The target is a RelE-family toxin, the toxin component of a toxin-antitoxin system from Capnocytophaga.

Target sequence: MKTKWTINAKLALFNTLDYWTERNDSETYSNKIIVETEKALKEIQENPYQKKYYSEKINLYLKIFFKGKFALYYRIIEEETTIWIIDFRSTKQKPLF

Starting nanobody, numbered sequentially along the chain: QVQLQESGGGLVMTGGSLRLSCAVSGRTDGIFMIAWFRQAPGKEREFVSGMLAGDIFIYSADSVKDRFTISRDKTKNTVYLQMNSLKPEDTAVYYCAAGRSYKDRDIYNPDKADYWGQGTQVTVSS

In silico complex, binder last:
Amino acid sequence: MKTKWTINAKLALFNTLDYWTERNDSETYSNKIIVETEKALKEIQENPYQKKYYSEKINLYLKIFFKGKFALYYRIIEEETTIWIIDFRSTKQKPLF
Amino acid sequence: QVQLQESGGGLVMTGGSLRLSCAVSGRTDGIFMIAWFRQAPGKEREFVSGMLAGDIFIYSADSVKDRFTISRDKTKNTVYLQMNSLKPEDTAVYYCAAGRSYKDRDIYNPDKADYWGQGTQVTVSS
């Protein structure tokens, strides 16, 4: 399955990278976030239909990664053979479910 | 300081294939963008294919979209351009480029790149 990102999810990722780069006056942590996001995407591709973090009500999956600090929310569109990344959040933000 | 070295160019017949390599060395942390550009004689340098935020976002020029594939091997710090179904109009010097600023997300613009390789010649004969 290929992955695609909604406009909102792309903006959320870039805003997160901006926040940490500005706060730390360094790109080091933002680069770690990128690496950990790549790992999380590969794990999602390997086992997209996991049941532990799934909401039937809104048909949305959750992947928590980077030692519990960040979350990817995704939806599977089987007709397109595509995993859609719907949102990217810090776990300090209000969860979608 | 980031150093980029291209390899894999050469002479190939129309319809043939080549794989270009870009070896990335030095302070590679903080690289946000890696892309391939090309320049034919008498023409401006143009975007071919690239990746942003590691390999999370991949883009290719429409003229090569279904023929060229960008990829990387993280263990070797090497980025590849697999070129299939080559045509005479693909003849150019191919450059690997890298950039650090994710605020400048215009991967198509060569002015956003901070580092460039020396280039590798690809010649496609009929």

Every structure and outcome here is a computed prediction, with nothing measured in a lab.

Is the binder predicted to hold more tightly with serine in place of Arg100 and aspartate in place of Arg105? In CDR3, Arg100 grazes the target's Glu27, while Arg105 lies against its Phe14 and forms a salt bridge with its Asp18. No, predicted binding is essentially unchanged, and the starting design remains the baseline. Neither new residue keeps a steady contact, but a salt bridge from the binder's Asp104 to the target's Lys10 may compensate.

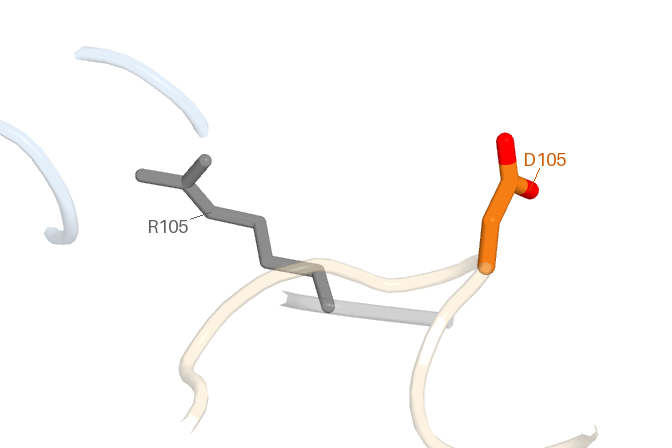
Aspartate in place of Arg105, with old side chains gray, new ones orange and target residues blue, though none is near enough to draw here. Each close-up shows one of several predicted models, with close polar atoms joined by dashes; only those that persist from model to model count as bonds in the text.

Would serine in place of Phe57, with glutamine in place of Arg100, make the binder better? Phe57, in CDR2, nestles among the target's Trp5, Lys10, Leu13 and Phe14. Probably not; it looks far worse, with no reliable placement on the target. Position 100 has just tolerated a swap, so suspicion falls on removing the ring from that largely hydrophobic patch.

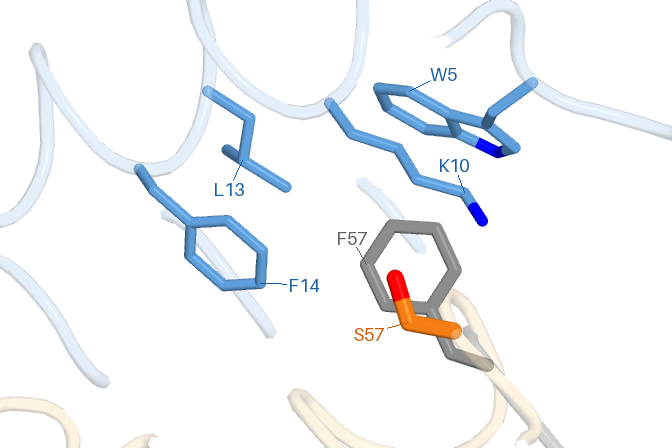
Serine in place of Phe57, beside the target's Trp5, Lys10, Leu13 and Phe14.

Do tryptophan in place of Phe32 and phenylalanine in place of Arg105 push affinity up or down? Phe32, in CDR1, rests on the target's Phe14 and Ile34. Down, the prediction says. Trp32 meets the target's Leu17 instead, and Phe105 touches its Lys10 and Phe14 but cannot pair with Asp18. The bulkier ring at 32 may fit poorly, though either swap could be responsible.

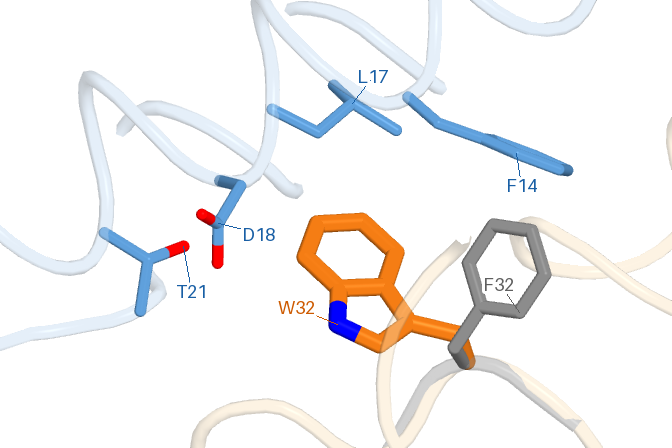
Tryptophan in place of Phe32, near the target's Phe14, Leu17, Asp18 and Thr21.

Does a variant with glycine in place of Phe57 and proline in place of Arg105, both neighbours of the target's Phe14, bind more tightly? No; predicted binding is far weaker, and no dependable arrangement emerges. Glycine offers no side chain to bury, and proline may distort CDR3.

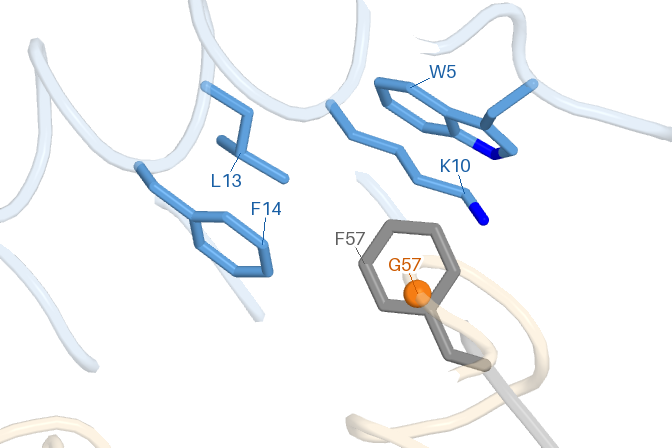
Glycine in place of Phe57, beside the target's Trp5, Lys10, Leu13 and Phe14.

Would serine in place of Asp55 and lysine in place of Arg100 improve the binder? The backbone of Asp55, in CDR2, hydrogen-bonds to the target's Glu38, leaving their negative charges close together. Probably, yes, and this variant becomes the baseline. Ser55 keeps the backbone bond and adds a side-chain one, while Lys100 still only brushes the target's Glu27. Relief of repulsion is the likely benefit, even though the framework's Arg72 loses its salt bridge to Glu38.

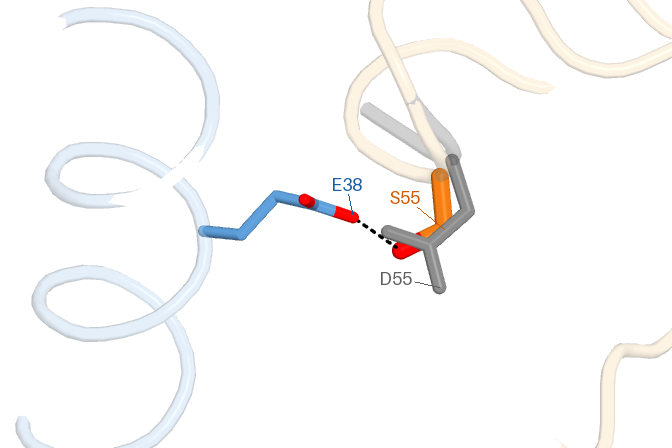
Serine in place of Asp55, beside the target's Glu38.

Which way does affinity move with arginine in place of the peripheral Lys100 and tyrosine in place of Arg105, the partner of the target's Phe14 and Asp18? Neither direction, the prediction suggests, so the baseline stays. Arg100 remains marginal, and Tyr105 keeps the contact with Phe14. The salt bridge to Asp18 seems dispensable, perhaps because the binder's Phe32, Ala53 and Lys103 gain packing.

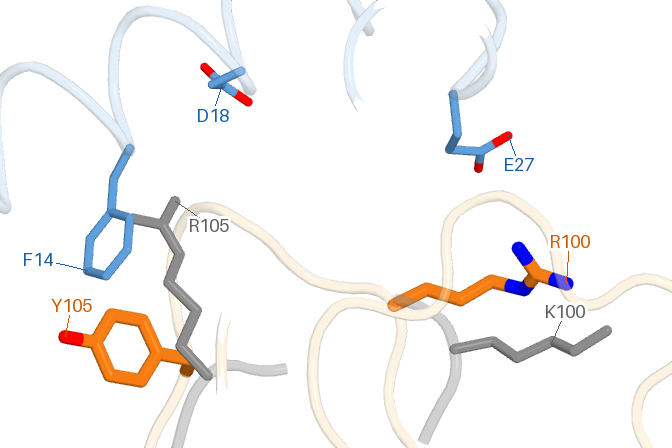
Tyrosine in place of Arg105 and arginine in place of Lys100, near the target's Phe14, Asp18 and Glu27.

Is binding tighter with methionine in place of Gly30 and lysine in place of Tyr102? Gly30, in CDR1, skims the target's Asn31; Tyr102, in CDR3, lies across its Leu17, Asp18, Thr21 and Glu27, hydrogen-bonding to all but Glu27. Yes, it is predicted to be tighter, and both swaps join the baseline. Lys102 forms a salt bridge with the target's Glu27, hydrogen-bonds to its Asn31 and touches its Ser30. A positive charge plausibly suits this acidic area, though Met30, which has no lasting contact, could contribute indirectly.

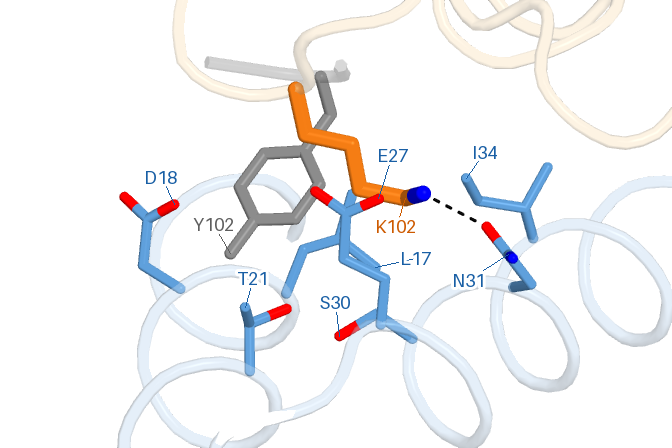
Lysine in place of Tyr102, among the target's Leu17, Asp18, Thr21, Glu27, Ser30 and Asn31.

Would histidine in place of Ile56 and methionine in place of Phe57 help? Beside the patch that Phe57 covers, Ile56 contacts the target's Trp5, Leu13, Ile34, Thr37, Glu38 and Leu41. Probably not; the variant looks far worse and cannot be placed with confidence. A polar ring and a flexible chain are likely poor substitutes for this snug hydrophobic pair.

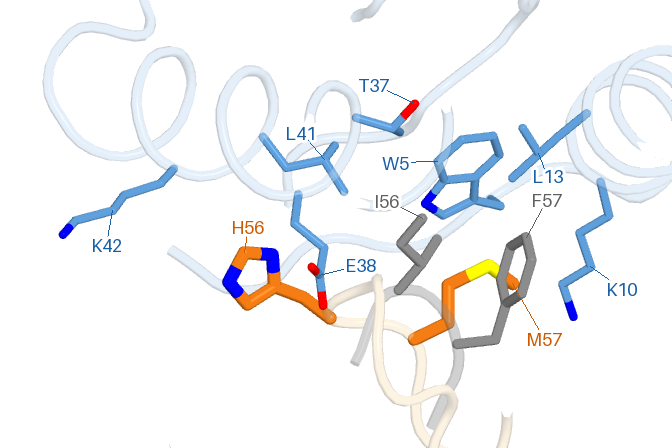
Histidine in place of Ile56 and methionine in place of Phe57, laid onto the baseline's pose near the target's Trp5, Lys10, Leu13 and Leu41.

Do aspartate in place of Gly54 and tryptophan in place of Phe57 raise or lower affinity? Gly54, in CDR2, just reaches the target's Ile34 and Glu38, while Phe57 sits by its Trp5. They lower predicted affinity sharply. Trp57 keeps the old ring's partners, but Asp54 presses a like charge against Glu38, and the binder's Ser55 loses its backbone bond there. Repulsion, crowding by the larger ring, or both may be at work.

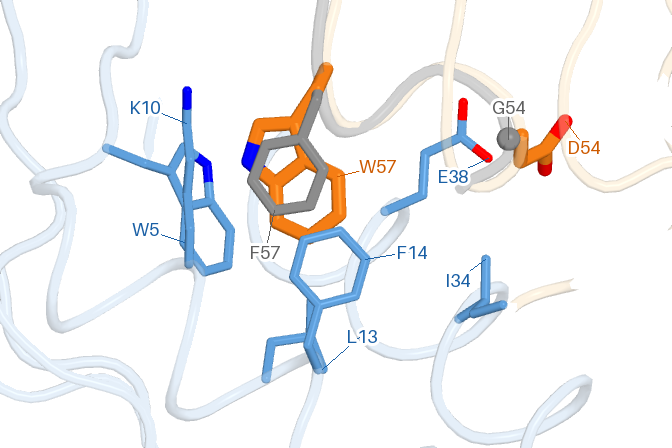
Tryptophan in place of Phe57 and aspartate in place of Gly54, near the target's Trp5, Phe14, Ile34 and Glu38.

Does the binder grip more tightly with tryptophan in place of Tyr59 and asparagine in place of Lys102? Tyr59, in CDR2, grazes the target's Lys10, and Lys102 pairs with its Glu27. No; modelled binding is weaker. Trp59 stays marginal, while Asn102 makes a backbone hydrogen bond to Glu27 but no salt bridge. The missing charge is a plausible cause.

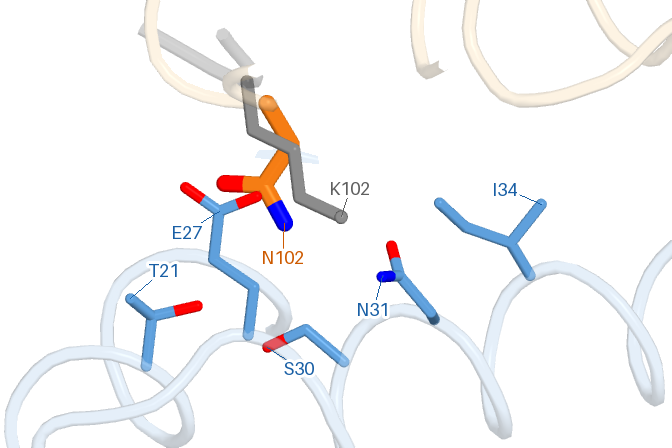
Asparagine in place of Lys102, near the target's Thr21, Glu27, Ser30 and Asn31.

Would valine in place of Ile56, which spans the target's surface from Trp5 to Leu41, and tyrosine in place of Lys102, the partner of its Glu27, be an improvement? Probably not; it looks far worse. The shorter Val56 retains only Trp5 and Thr37. Tyr102 settles on the target's Phe14, Leu17 and Asp18, and the binder's Arg105 loses its contacts. Thinner packing and lost charge pairing probably add up.

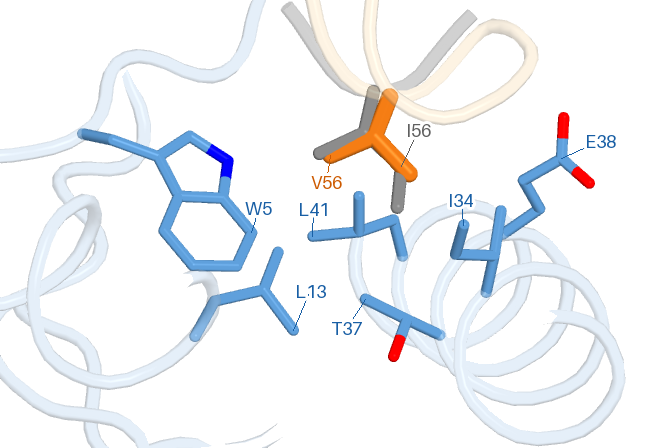
Valine in place of Ile56, among the target's Trp5, Leu13, Ile34, Thr37, Glu38 and Leu41.

What happens to affinity with valine in place of Ala53 and arginine in place of Lys102? Ala53, in CDR2, lightly touches the target's Ile34 and Glu38, while Lys102 engages its Glu27 and Asn31. It is predicted to fall. Arg102 forms salt bridges with Asp18 and Glu27, so positive charge alone does not ensure a good result. Val53 packs against the target's Phe14 and Ile34 and may crowd the binder's Phe32, which leaves Ile34.

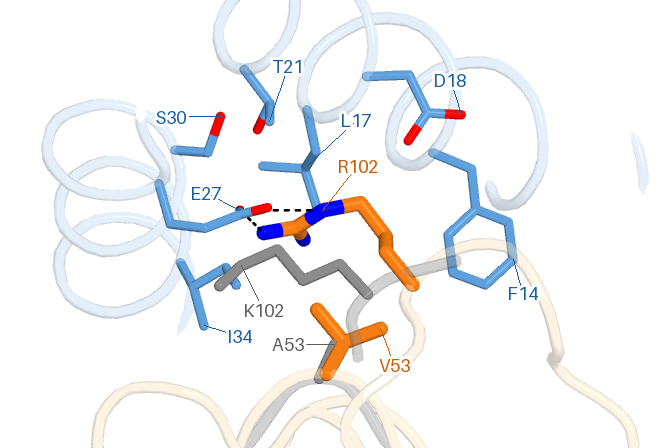
Arginine in place of Lys102 and valine in place of Ala53, near the target's Phe14, Asp18, Glu27 and Ile34.

Is binding tighter with tryptophan in place of Phe32, now resting on the target's Ile34, and leucine in place of Ile56, which reaches from its Trp5 to Leu41? No; computed binding is weaker. Trp32 spreads over the target's Phe14, Leu17 and Ile34, but Leu56 keeps only Thr37 and Glu38. Leucine matches isoleucine in size, so branching may matter, although tryptophan at 32 has accompanied a decline before.

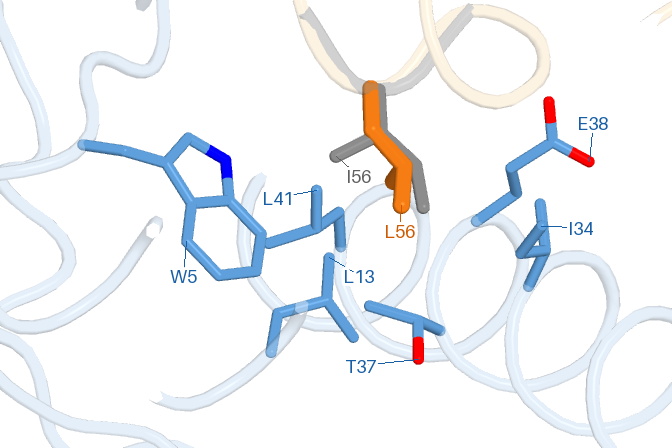
Leucine in place of Ile56, among the target's Trp5, Leu13, Ile34, Thr37, Glu38 and Leu41.

Would leucine in place of Phe32 and tyrosine in place of Phe57, whose rings lie on the target's Ile34 and Trp5 patch respectively, make a better binder? Probably not; it looks far worse. Leu32 scarcely reaches Ile34, and the binder's Lys102 loses its bond to the target's Asn31. Tyr57 keeps the old ring's neighbours, so the contacts hardly explain so large a drop; its hydroxyl may be costly to bury.

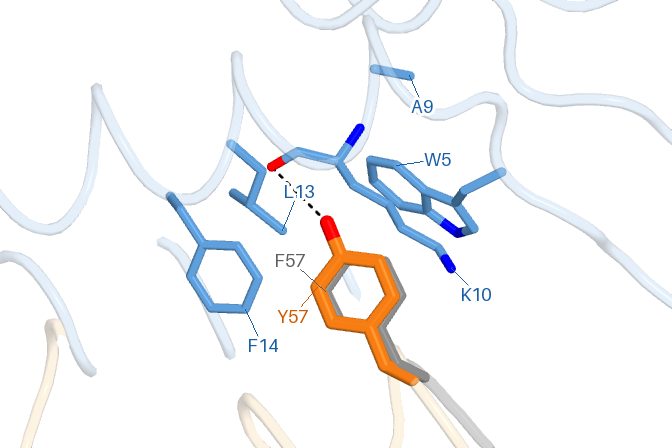
Tyrosine in place of Phe57, beside the target's Trp5, Ala9, Lys10, Leu13 and Phe14.

Do arginine in place of Ser55 and tryptophan in place of Arg105 send affinity up or down? Ser55 hydrogen-bonds to the target's Glu38, and Arg105 meets its Phe14 and Asp18. Up, by the prediction, and the baseline takes both swaps. Arg55 keeps the backbone bond and adds a salt bridge to Glu38. Trp105 lies on Phe14, while the binder's Lys102 and Lys103 pack against Asp18. Charge pairing seems helpful, but tryptophan's share is uncertain, since other rings at 105 have brought no gain.

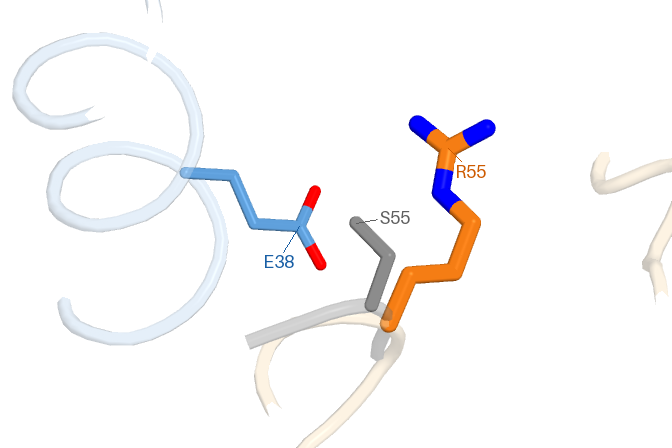
Arginine in place of Ser55, beside the target's Glu38.

Does a variant with threonine in place of Asp29 and tyrosine in place of Phe57 bind more tightly? Asp29, in CDR1, makes a backbone hydrogen bond to the target's Asn31, and Phe57 still covers the Trp5 patch. No; predicted binding is far weaker, with no trustworthy placement. Tyr57 has now accompanied a steep fall alongside different swaps, which points toward its hydroxyl.

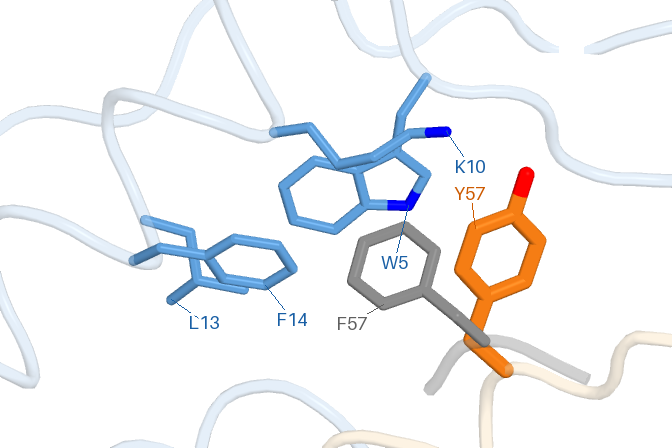
Tyrosine in place of Phe57, laid onto the baseline's pose beside the target's Trp5, Lys10, Leu13 and Phe14.

Would leucine in place of Phe57 and histidine in place of Tyr59 improve matters? Both old residues meet the target's Lys10, Phe57 by packing and Tyr59 now by a hydrogen bond. Probably not; it looks far worse, and the modelled complex is unreliable. Leucine may lack the flat face the patch needs, and histidine may be too short to reach Lys10.

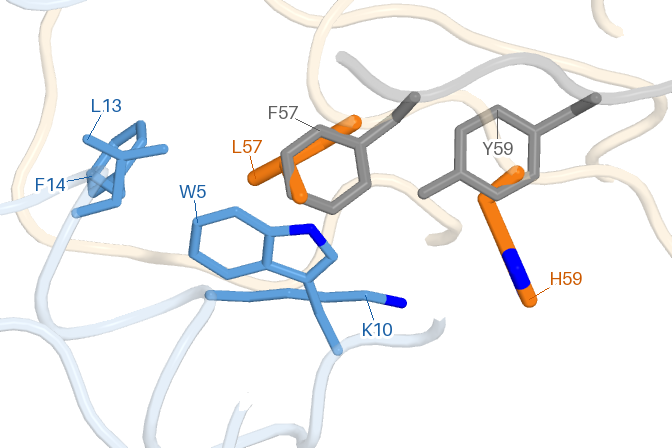
Leucine in place of Phe57 and histidine in place of Tyr59, near the target's Trp5, Lys10, Leu13 and Phe14.

The best design carries Met30, Arg55, Lys100, Lys102 and Trp105. It is predicted to be far better than the start, with a confidently modelled interface.

Final sequence: QVQLQESGGGLVMTGGSLRLSCAVSGRTDMIFMIAWFRQAPGKEREFVSGMLAGRIFIYSADSVKDRFTISRDKTKNTVYLQMNSLKPEDTAVYYCAAGKSKKDWDIYNPDKADYWGQGTQVTVSS

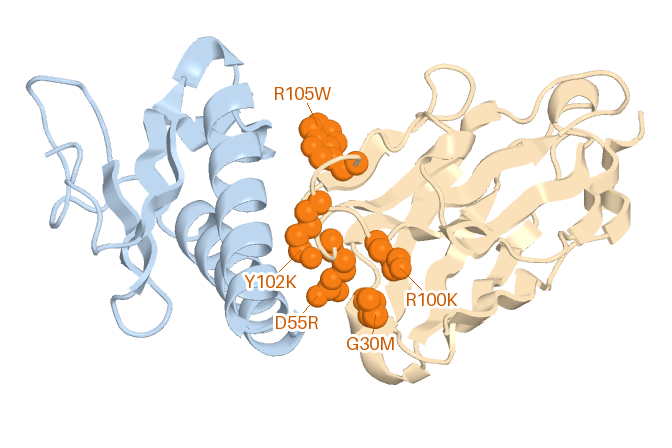
The final complex, with the target pale blue, the binder pale orange and the changed side chains as orange spheres.

What does this target want from a binder? The predictions favor a hydrophobic core in CDR2: Phe57 against the target's Trp5, Lys10, Leu13 and Phe14, and Ile56 between its strand residue Trp5 and the helix bearing Ile34, Thr37 and Leu41. Every variant that alters either fares worse, even with similar side chains, though each carries a second swap. The binder's Phe32 also seems best kept, sharing the target's Phe14 with Leu52 and Trp105.

Around that core, the predictions favor positive charge facing the target's acids: Arg55 at Glu38, Lys102 at Glu27, and Lys103 at Asp18 and Glu22. The binder's positions 100 and 105 appear more forgiving. They disfavor aspartate beside the target's Glu38, and any change in the size, shape or polarity of the binder's Ile56 and Phe57.